User: The target is an NlpC/P60 domain-containing protein from Gammaproteobacteria, with this sequence: MNLGKYTGRPYTGERYCRVLVADVLADCGIAFPATDDPGEAAGWERVEWPGEGDVVVFNIAGRPGHVGVCDGRGGFLHCEEGRSSVIERLSSPLWGSRIEGYYRCMR

The starting design is a 92-residue minibinder: MTIRESVQNVLQAVIRDTMTPEEVQAEMERIAEQMEADPAAAYPYRFRFEPIAEVLGMVAKKEEKGEPDAAALREGMKEVIRDFMEAAGLEV

Folding the sequences together gives this model.
Amino acid sequence: MNLGKYTGRPYTGERYCRVLVADVLADCGIAFPATDDPGEAAGWERVEWPGEGDVVVFNIAGRPGHVGVCDGRGGFLHCEEGRSSVIERLSSPLWGSRIEGYYRCMR
Amino acid sequence: MTIRESVQNVLQAVIRDTMTPEEVQAEMERIAEQMEADPAAAYPYRFRFEPIAEVLGMVAKKEEKGEPDAAALREGMKEVIRDFMEAAGLEV
């Protein structure tokens, strides 16, 4: 999975962080559930370690509010309001301290 | 004081350790109110300022509890803050 081709996209519309994740997953034949709790969706499970194609969920002000796609190498693709899409590090102090969890589509 | 000047001053204080974590938290809350009152002036700063404030608050709580990674997280946040200030045209 080459997440680099999804970088540089401007944030547009409502909840674009989710739209971006949905687009990436759809290209892999995976439907991203519309819930704020992906672990409750059929076919999705919370996982302890992020792998390629997993969804990372971040807490914003203490509640799940931001999402990205893991590259399996310690990075995640996401798009933050006011910015363009980018791959950042899960170990970043800005993001790593706010990870709610990782979620994987199980076939 | 403008939003720009206030953001610059508080972030400099974080980098330079010239305010306590409690003073930083209070000043960042005041700036957040300033941003709500003037969204247009806030726009260049607010989307990164808010998460920085949140994480600095979490780091301060970790320091208060004596968690061993807290100092490293604070130093890492200084790098995040420097990068933001440069991108926003603020004096570091």

How does it sit on the target?

Model: All structures and outcomes here are computed predictions, untested by experiment. The binder lies against the target mainly through its third helix. There, Phe47 rests on target Glu81 and Gly82, while Arg48 forms a salt bridge with target Glu80 and lies against Leu94 and the like-charged Arg83. Binder Glu54 pairs with target Arg98 and hydrogen bonds to the backbone of Ala61. Binder Val55 and Met58, with Met77 and Val80 from the fourth helix, cover the target loop bearing Pro93, Leu94, Ser97 and Arg98.

User: Rate changing the binder's phenylalanine 47 to glutamine and glutamate 54 to proline: helps, hurts, or neutral?

Model: It is predicted to hurt, so the starting design remains the running best. The mutant has no reliable placement on the target. Proline cannot reproduce the salt bridge to target Arg98 and may distort the third helix, while glutamine removes the ring lying on target Glu81 and Gly82.

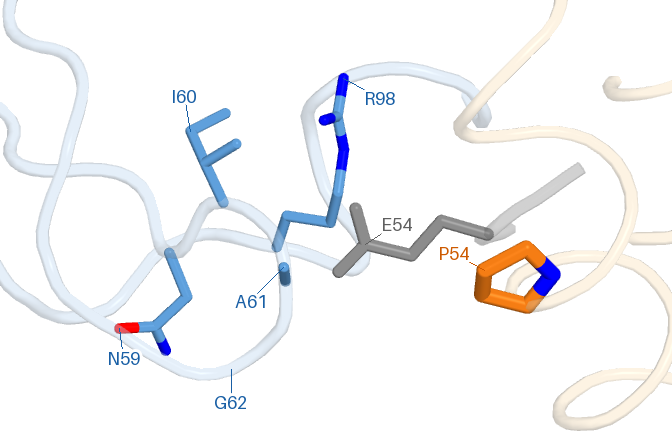
Glutamate 54 to proline, overlaid on the earlier pose near target Ala61 and Arg98, with the old side chain gray, the new one orange and target residues blue. Here and below, any dashes link polar atoms that lie close in one sampled model; the text follows the consensus of the predictions, so the two can differ.

User: What would you expect arginine 48 to histidine, isoleucine 52 to tryptophan and methionine 77 to isoleucine to do to binding?

Model: They probably weaken it greatly, and no dependable complex is predicted. Histidine is shorter than arginine and mostly uncharged, so it likely loses the bridge to target Glu80. Tryptophan adds bulk where Ile52 only grazes target Leu94, and Met77's fit against target Pro93 and Leu94 may also suffer.

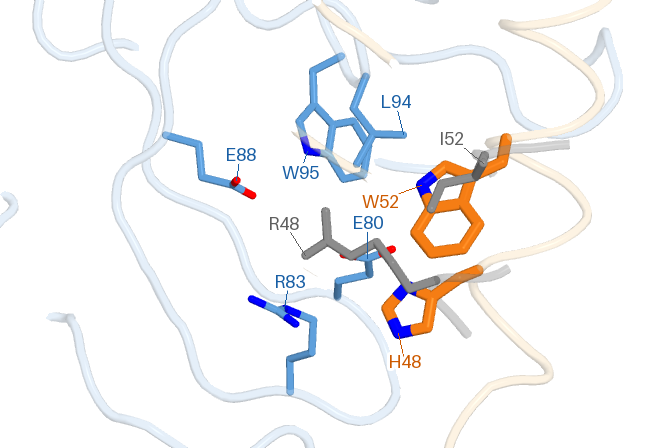
Arginine 48 to histidine and isoleucine 52 to tryptophan, overlaid on the earlier pose near target Glu80, Arg83 and Leu94.

User: Is the mutant with phenylalanine 47 to arginine and methionine 58 to tyrosine predicted to bind more strongly?

Model: No, it is predicted to bind far more weakly, and its position is uncertain. Arginine might seem a match for target Glu81, but that spot may prefer a flat ring. Alternatively, tyrosine may fit target Ser97 and Arg98 less well than flexible methionine does.

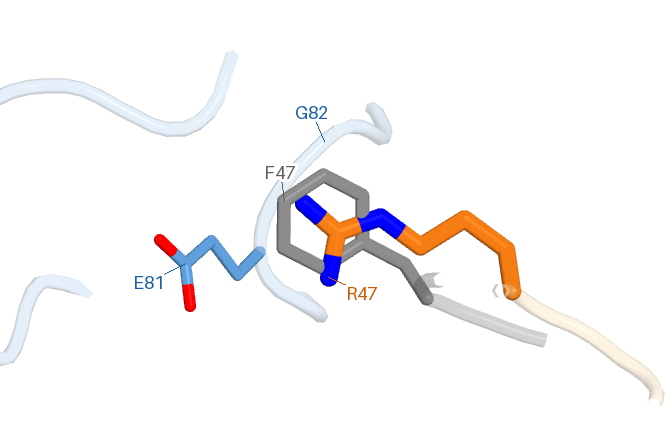
Phenylalanine 47 to arginine, beside target Glu81 and Gly82.

User: Is this binder improved by valine 10 to leucine, threonine 20 to serine and alanine 87 to glutamate?

Model: It appears so in the predictions, and all three carry forward into the running best. Ala87, on the fourth helix, has no lasting target contact, whereas glutamate reaches target Arg83 to form a salt bridge. Binder Val80 also gains contact with target Pro93. The new charge pair is a plausible cause, since positions 10, in the first helix, and 20, in a loop, stay off the interface, but its effect is not isolated.

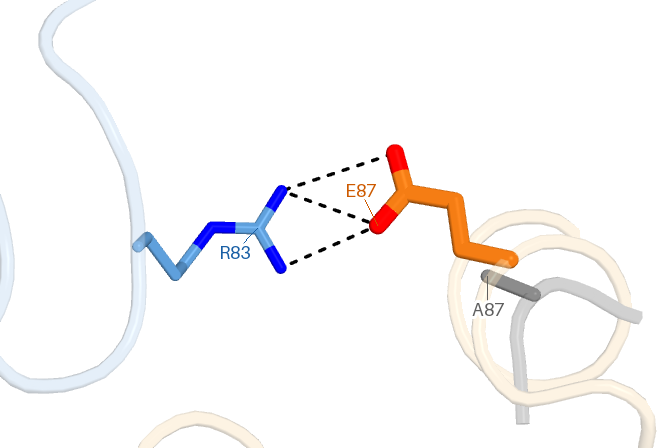
Alanine 87 to glutamate, beside target Arg83.

User: Should I expect proline 51 to serine and methionine 77 to leucine to boost binding?

Model: Yes, a large boost is predicted, making this the running best. Pro51 only skims the target, but serine sits against target Leu94 and hydrogen bonds to Arg98. Removing proline may also let the third helix settle better: its Tyr43 now meets target Glu81 and Gly82, and its Arg46 bridges to Glu81.

Some contacts recede. Leu77 touches target Pro93 and Leu94 more lightly than methionine does, binder Leu73 and Val80 ease off Pro93, and binder Phe47 leaves target Gly82. Either substitution could contribute to the net gain.

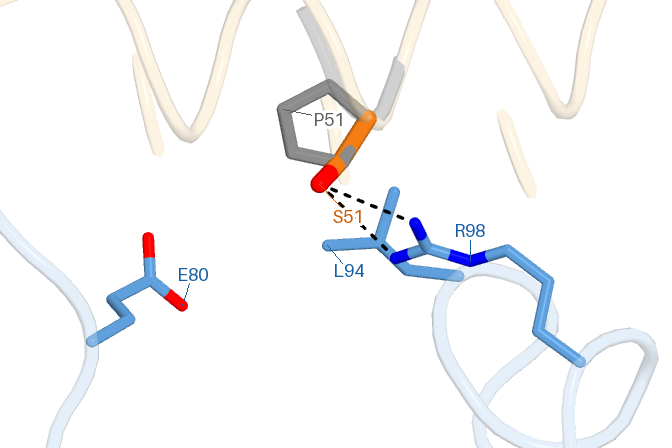
Proline 51 to serine, among target Glu80, Leu94 and Arg98.

User: Rate arginine 48 to lysine with valine 80 to tryptophan: helps, hurts, or neutral?

Model: It hurts predicted binding badly, leaving no trustworthy pose. In the running best, Arg48 bridges both Glu80 in a target loop and Glu88 in a target strand. Lysine keeps the charge but may not span both, and tryptophan may be too large for Val80's place against target Leu94.

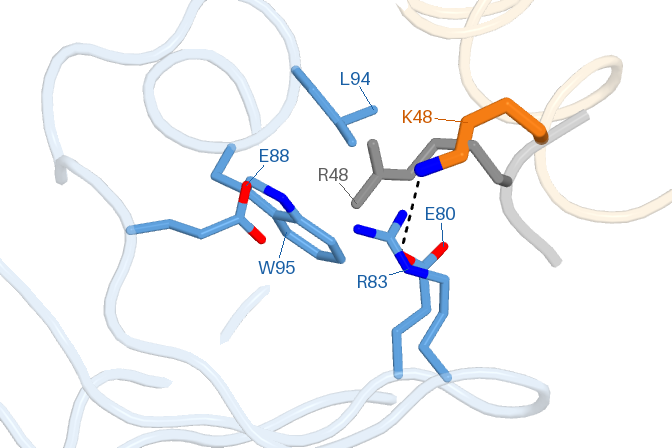
Arginine 48 to lysine, near target Glu80, Arg83 and Glu88.

User: What would you expect from asparagine 9 to aspartate and tyrosine 43 to lysine?

Model: I would expect weaker binding. Tyr43 covers target Glu81 and Gly82, whereas lysine meets only Glu81 and forms no salt bridge despite the opposite charge. Losing the ring may be the cost, although position 9, off the interface before and after, could matter indirectly.

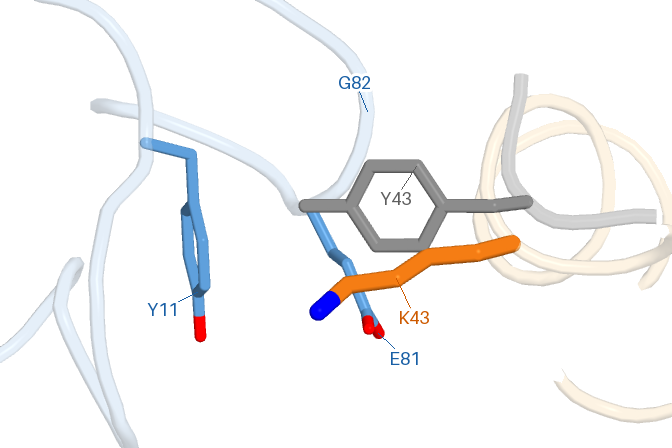
Tyrosine 43 to lysine, near target Tyr11, Glu81 and Gly82.

User: Is the mutant with arginine 48 to lysine and valine 55 to glutamine predicted to bind more strongly?

Model: No, far more weakly by prediction, with no settled placement. Lysine again may fail to link target Glu80 and Glu88, while glutamine puts a polar group where valine lies against target Leu94 and Arg98.

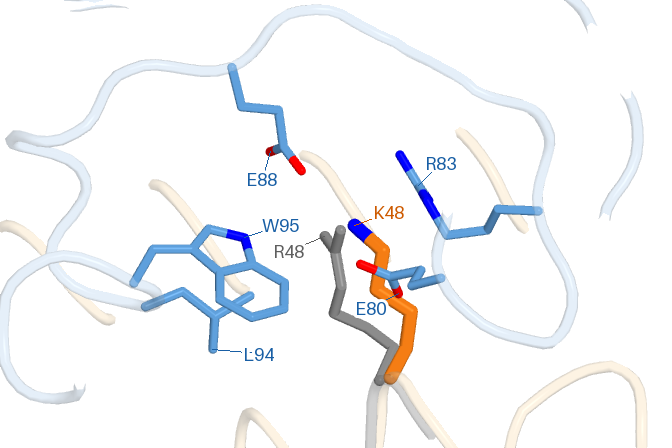
Arginine 48 to lysine, overlaid on the earlier pose near target Glu80, Glu88 and Leu94.

User: Is this binder improved by arginine 48 to tyrosine and serine 51 to glutamate?

Model: It appears not; predicted binding worsens sharply, and the pose becomes unreliable. Tyrosine cannot form arginine's salt bridges. Glutamate may crowd serine's small site by target Leu94 and Arg98, while bringing negative charge near target Glu80.

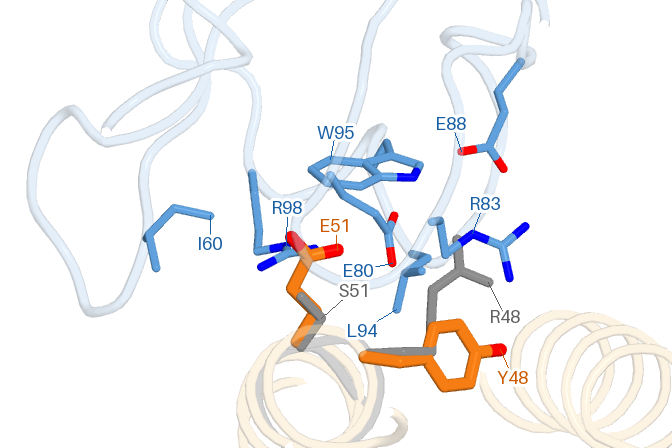
Arginine 48 to tyrosine and serine 51 to glutamate, overlaid on the earlier pose near target Glu80, Glu88, Leu94 and Arg98.

User: Should I expect arginine 48 to histidine and glutamate 54 to isoleucine to boost binding?

Model: No, expect a steep decline. No convincing complex emerges, plausibly because both charged anchors go at once: one to target Glu80 and Glu88, the other to target Arg98 and the Ala61 backbone.

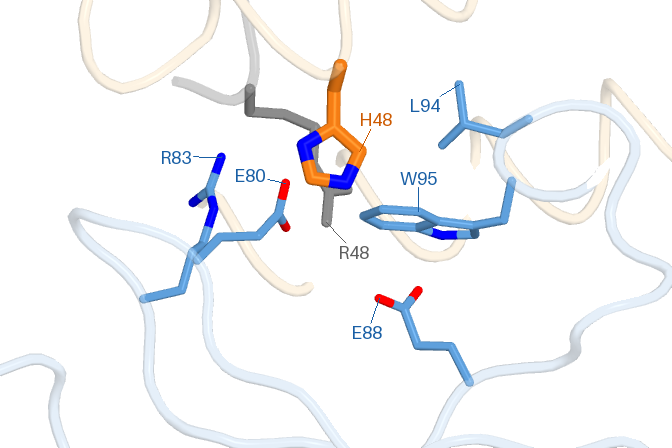
Arginine 48 to histidine, near target Glu80, Arg83 and Glu88.

User: Rate tyrosine 43 to valine, valine 55 to isoleucine and leucine 73 to methionine: helps, hurts, or neutral?

Model: It hurts, according to the prediction. Valine scarcely reaches target Glu81 and Gly82, which tyrosine covers, and binder Phe47 loses Glu81 too. Ile55 keeps the contacts with target Leu94 and Arg98, while position 73 trades a faint touch on target Pro93 for one on Ser97. Thinner coverage around Glu81 seems the likeliest cause.

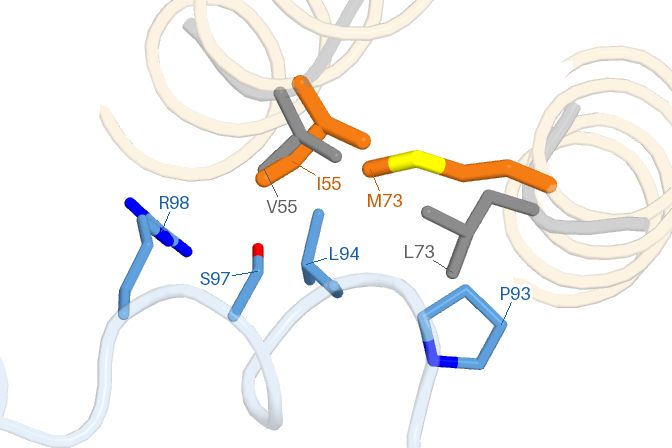
Valine 55 to isoleucine and leucine 73 to methionine, by target Pro93, Leu94, Ser97 and Arg98.

User: What would you expect tyrosine 43 to histidine and leucine 77 to proline to do to binding?

Model: I would expect them to weaken it greatly. His43 loses target Glu81 and only brushes Gly82, while Pro77 retains just the light touch on target Pro93. Binder Phe47 also parts from target Trp95, and binder Val55 from target Arg98. Proline may disturb the fourth helix and shift the wider interface.

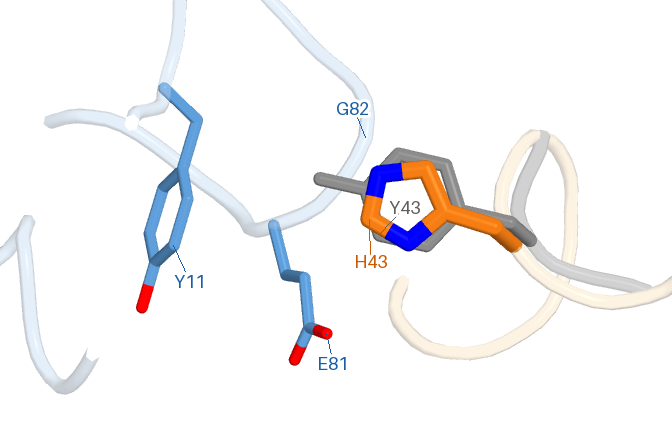
Tyrosine 43 to histidine, near target Tyr11, Glu81 and Gly82.

User: Is the mutant with arginine 48 to isoleucine and valine 55 to phenylalanine predicted to bind more strongly?

Model: No, its predicted binding is much weaker, and it cannot be placed with confidence. Isoleucine offers no charge to target Glu80 and Glu88, and phenylalanine may overfill valine's space against target Leu94 and Arg98.

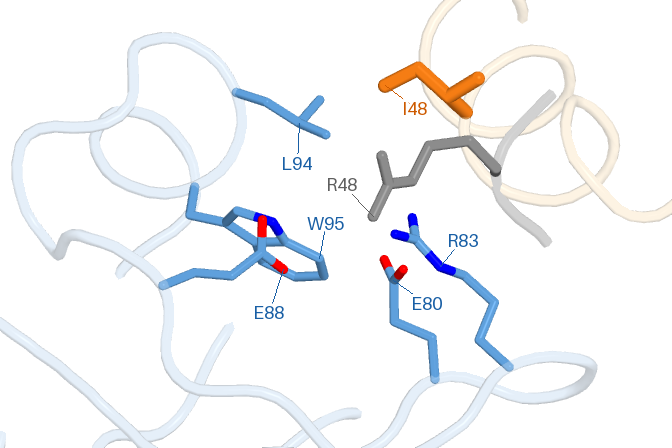
Arginine 48 to isoleucine, near target Glu80, Glu88 and Leu94.

User: Is this binder improved by proline 44 to isoleucine and valine 59 to isoleucine?

Model: It appears so; predicted binding improves, and both substitutions join the running best. Pro44 has no steady target contact, Ile44 just grazes target Gly82, and position 59 stays off the interface, so contacts explain little. Both lie in the third helix, where replacing proline or adding hydrophobic bulk might steady the binder's own fold.

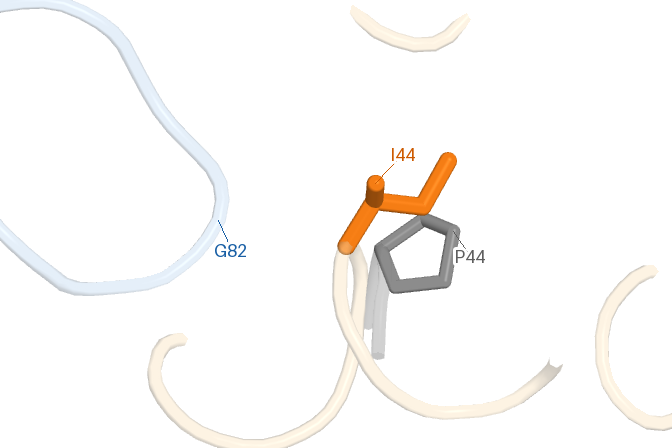
Proline 44 to isoleucine, beside target Gly82.

User: Should I expect arginine 48 to glutamine, isoleucine 52 to valine and leucine 77 to isoleucine to boost binding?

Model: No, expect a large decline, with no reliable pose. Ile52 and Leu77 only brush the target around Leu94, so suspicion falls on neutral glutamine, which cannot form salt bridges with target Glu80 and Glu88. The other substitutions could still affect the fold.

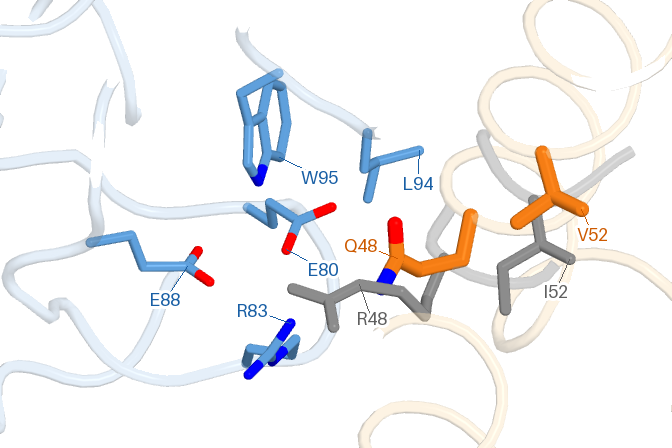
Arginine 48 to glutamine and isoleucine 52 to valine, near target Glu80, Glu88 and Leu94.

User: Rate arginine 46 to lysine with glutamate 54 to aspartate: helps, hurts, or neutral?

Model: It is predicted to hurt, although both charges are preserved. Lys46 loses the salt bridge to target Glu81. Asp54 keeps its bonds to target Ala61 and Arg98 but no longer lies snugly against Arg98, and binder Arg48 loses target Glu88. Reach seems to matter as well as charge.

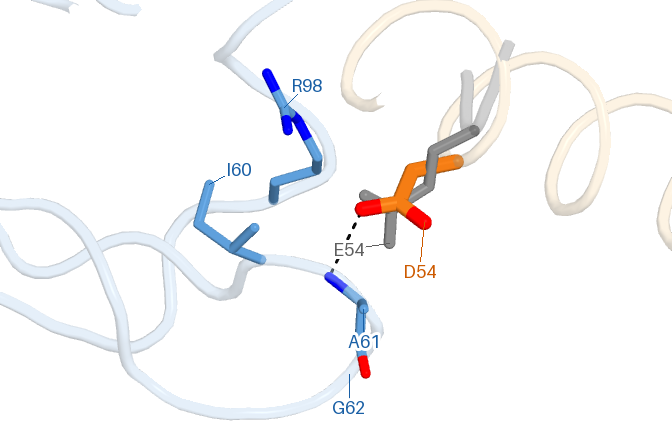
Glutamate 54 to aspartate, near target Ala61 and Arg98.

User: What would you expect from phenylalanine 47 to aspartate and arginine 48 to leucine?

Model: I would expect far weaker binding, and the modelled placement is doubtful. In the running best, Phe47 nestles among target Ile60, Glu80, Glu81 and Trp95. Aspartate would strip away that hydrophobic contact and face like charges, just as leucine removes the neighbouring positive charge.

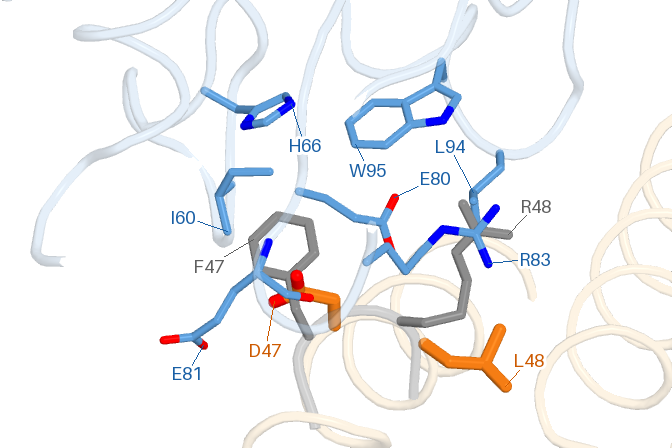
Phenylalanine 47 to aspartate and arginine 48 to leucine, overlaid on the earlier pose near target Ile60, Glu80, Glu81 and Trp95.

User: Is the mutant with glutamate 54 to tryptophan and leucine 73 to glutamine predicted to bind more strongly?

Model: No, it is predicted to bind far more weakly. Tryptophan lies against target Ala61, Gly62 and Arg98 but gives up the backbone hydrogen bond and the salt bridge. Gln73 loses a faint touch on target Pro93, which binder Val80 now contacts. Added surface apparently fails to make up for the lost polar bonds.

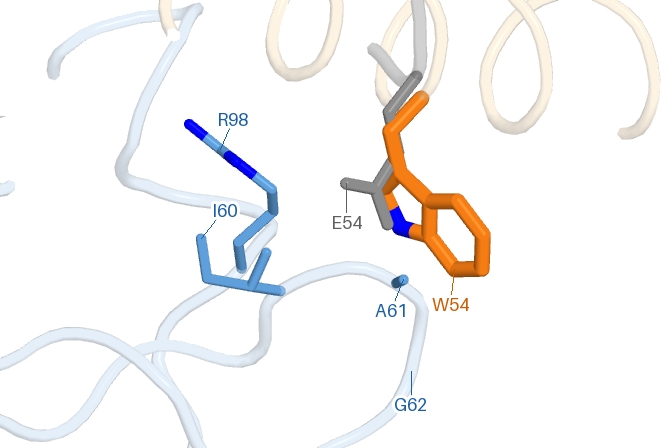
Glutamate 54 to tryptophan, near target Ala61, Gly62 and Arg98.

User: Is this binder improved by phenylalanine 47 to tyrosine and glutamate 87 to leucine?

Model: It appears not; predicted binding worsens greatly, and no dependable pose remains. Leucine cannot keep the salt bridge to target Arg83, and tyrosine's hydroxyl may fit poorly in the site lined by target Ile60 and Trp95. Either could be responsible.

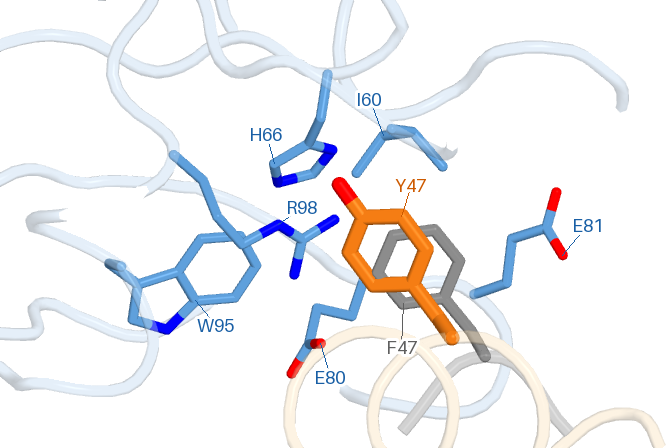
Phenylalanine 47 to tyrosine, among target Ile60, Glu80, Glu81 and Trp95.

User: Which design is best overall?

Model: It combines valine 10 to leucine, threonine 20 to serine, proline 44 to isoleucine, proline 51 to serine, valine 59 to isoleucine, methionine 77 to leucine and alanine 87 to glutamate. It is predicted to bind far better than the start, with a confidently modelled interface.

Its sequence is: MTIRESVQNLLQAVIRDTMSPEEVQAEMERIAEQMEADPAAAYIYRFRFESIAEVLGMIAKKEEKGEPDAAALREGLKEVIRDFMEEAGLEV

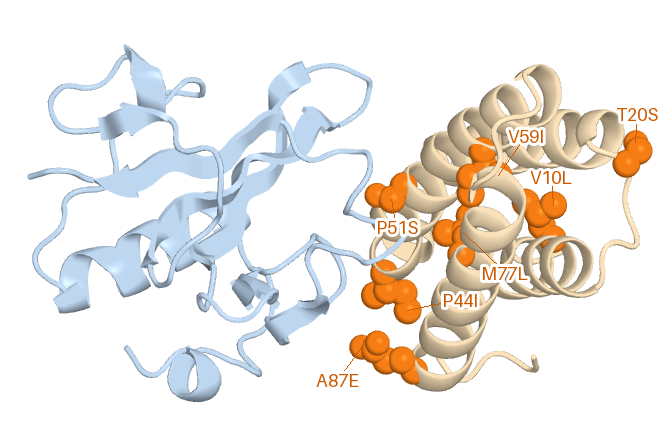
The whole final complex, with the target pale blue, the binder pale orange and side chains that differ from the start as orange spheres.

User: What does this target want from a binder?

Model: The predictions favor a helix that meets the target's charged loops with long, oppositely charged side chains, though the substitutions come in groups and individual roles are inferred. Binder Arg48 pairs with target Glu80 and Glu88, and every mutant replacing it fares far worse. Binder Glu54 holds target Arg98 and the Ala61 backbone, binder Arg46 pairs with target Glu81, and binder Glu87 reaches from the fourth helix to target Arg83.

Among these charges, the predictions favor phenylalanine at 47 against target Ile60 and Trp95, tyrosine at 43 over target Glu81 and Gly82, and a small hydrogen-bonding serine at 51. Compact hydrophobic residues at 55 and 80 cover target Leu94, and methionine at 58 rests on target Arg98.

They disfavor proline at binder positions 44, 51, 54 and 77, large aromatics at 55 and 80, replacing the rings at 43 and 47, and shortening or neutralizing the side chains that form salt bridges.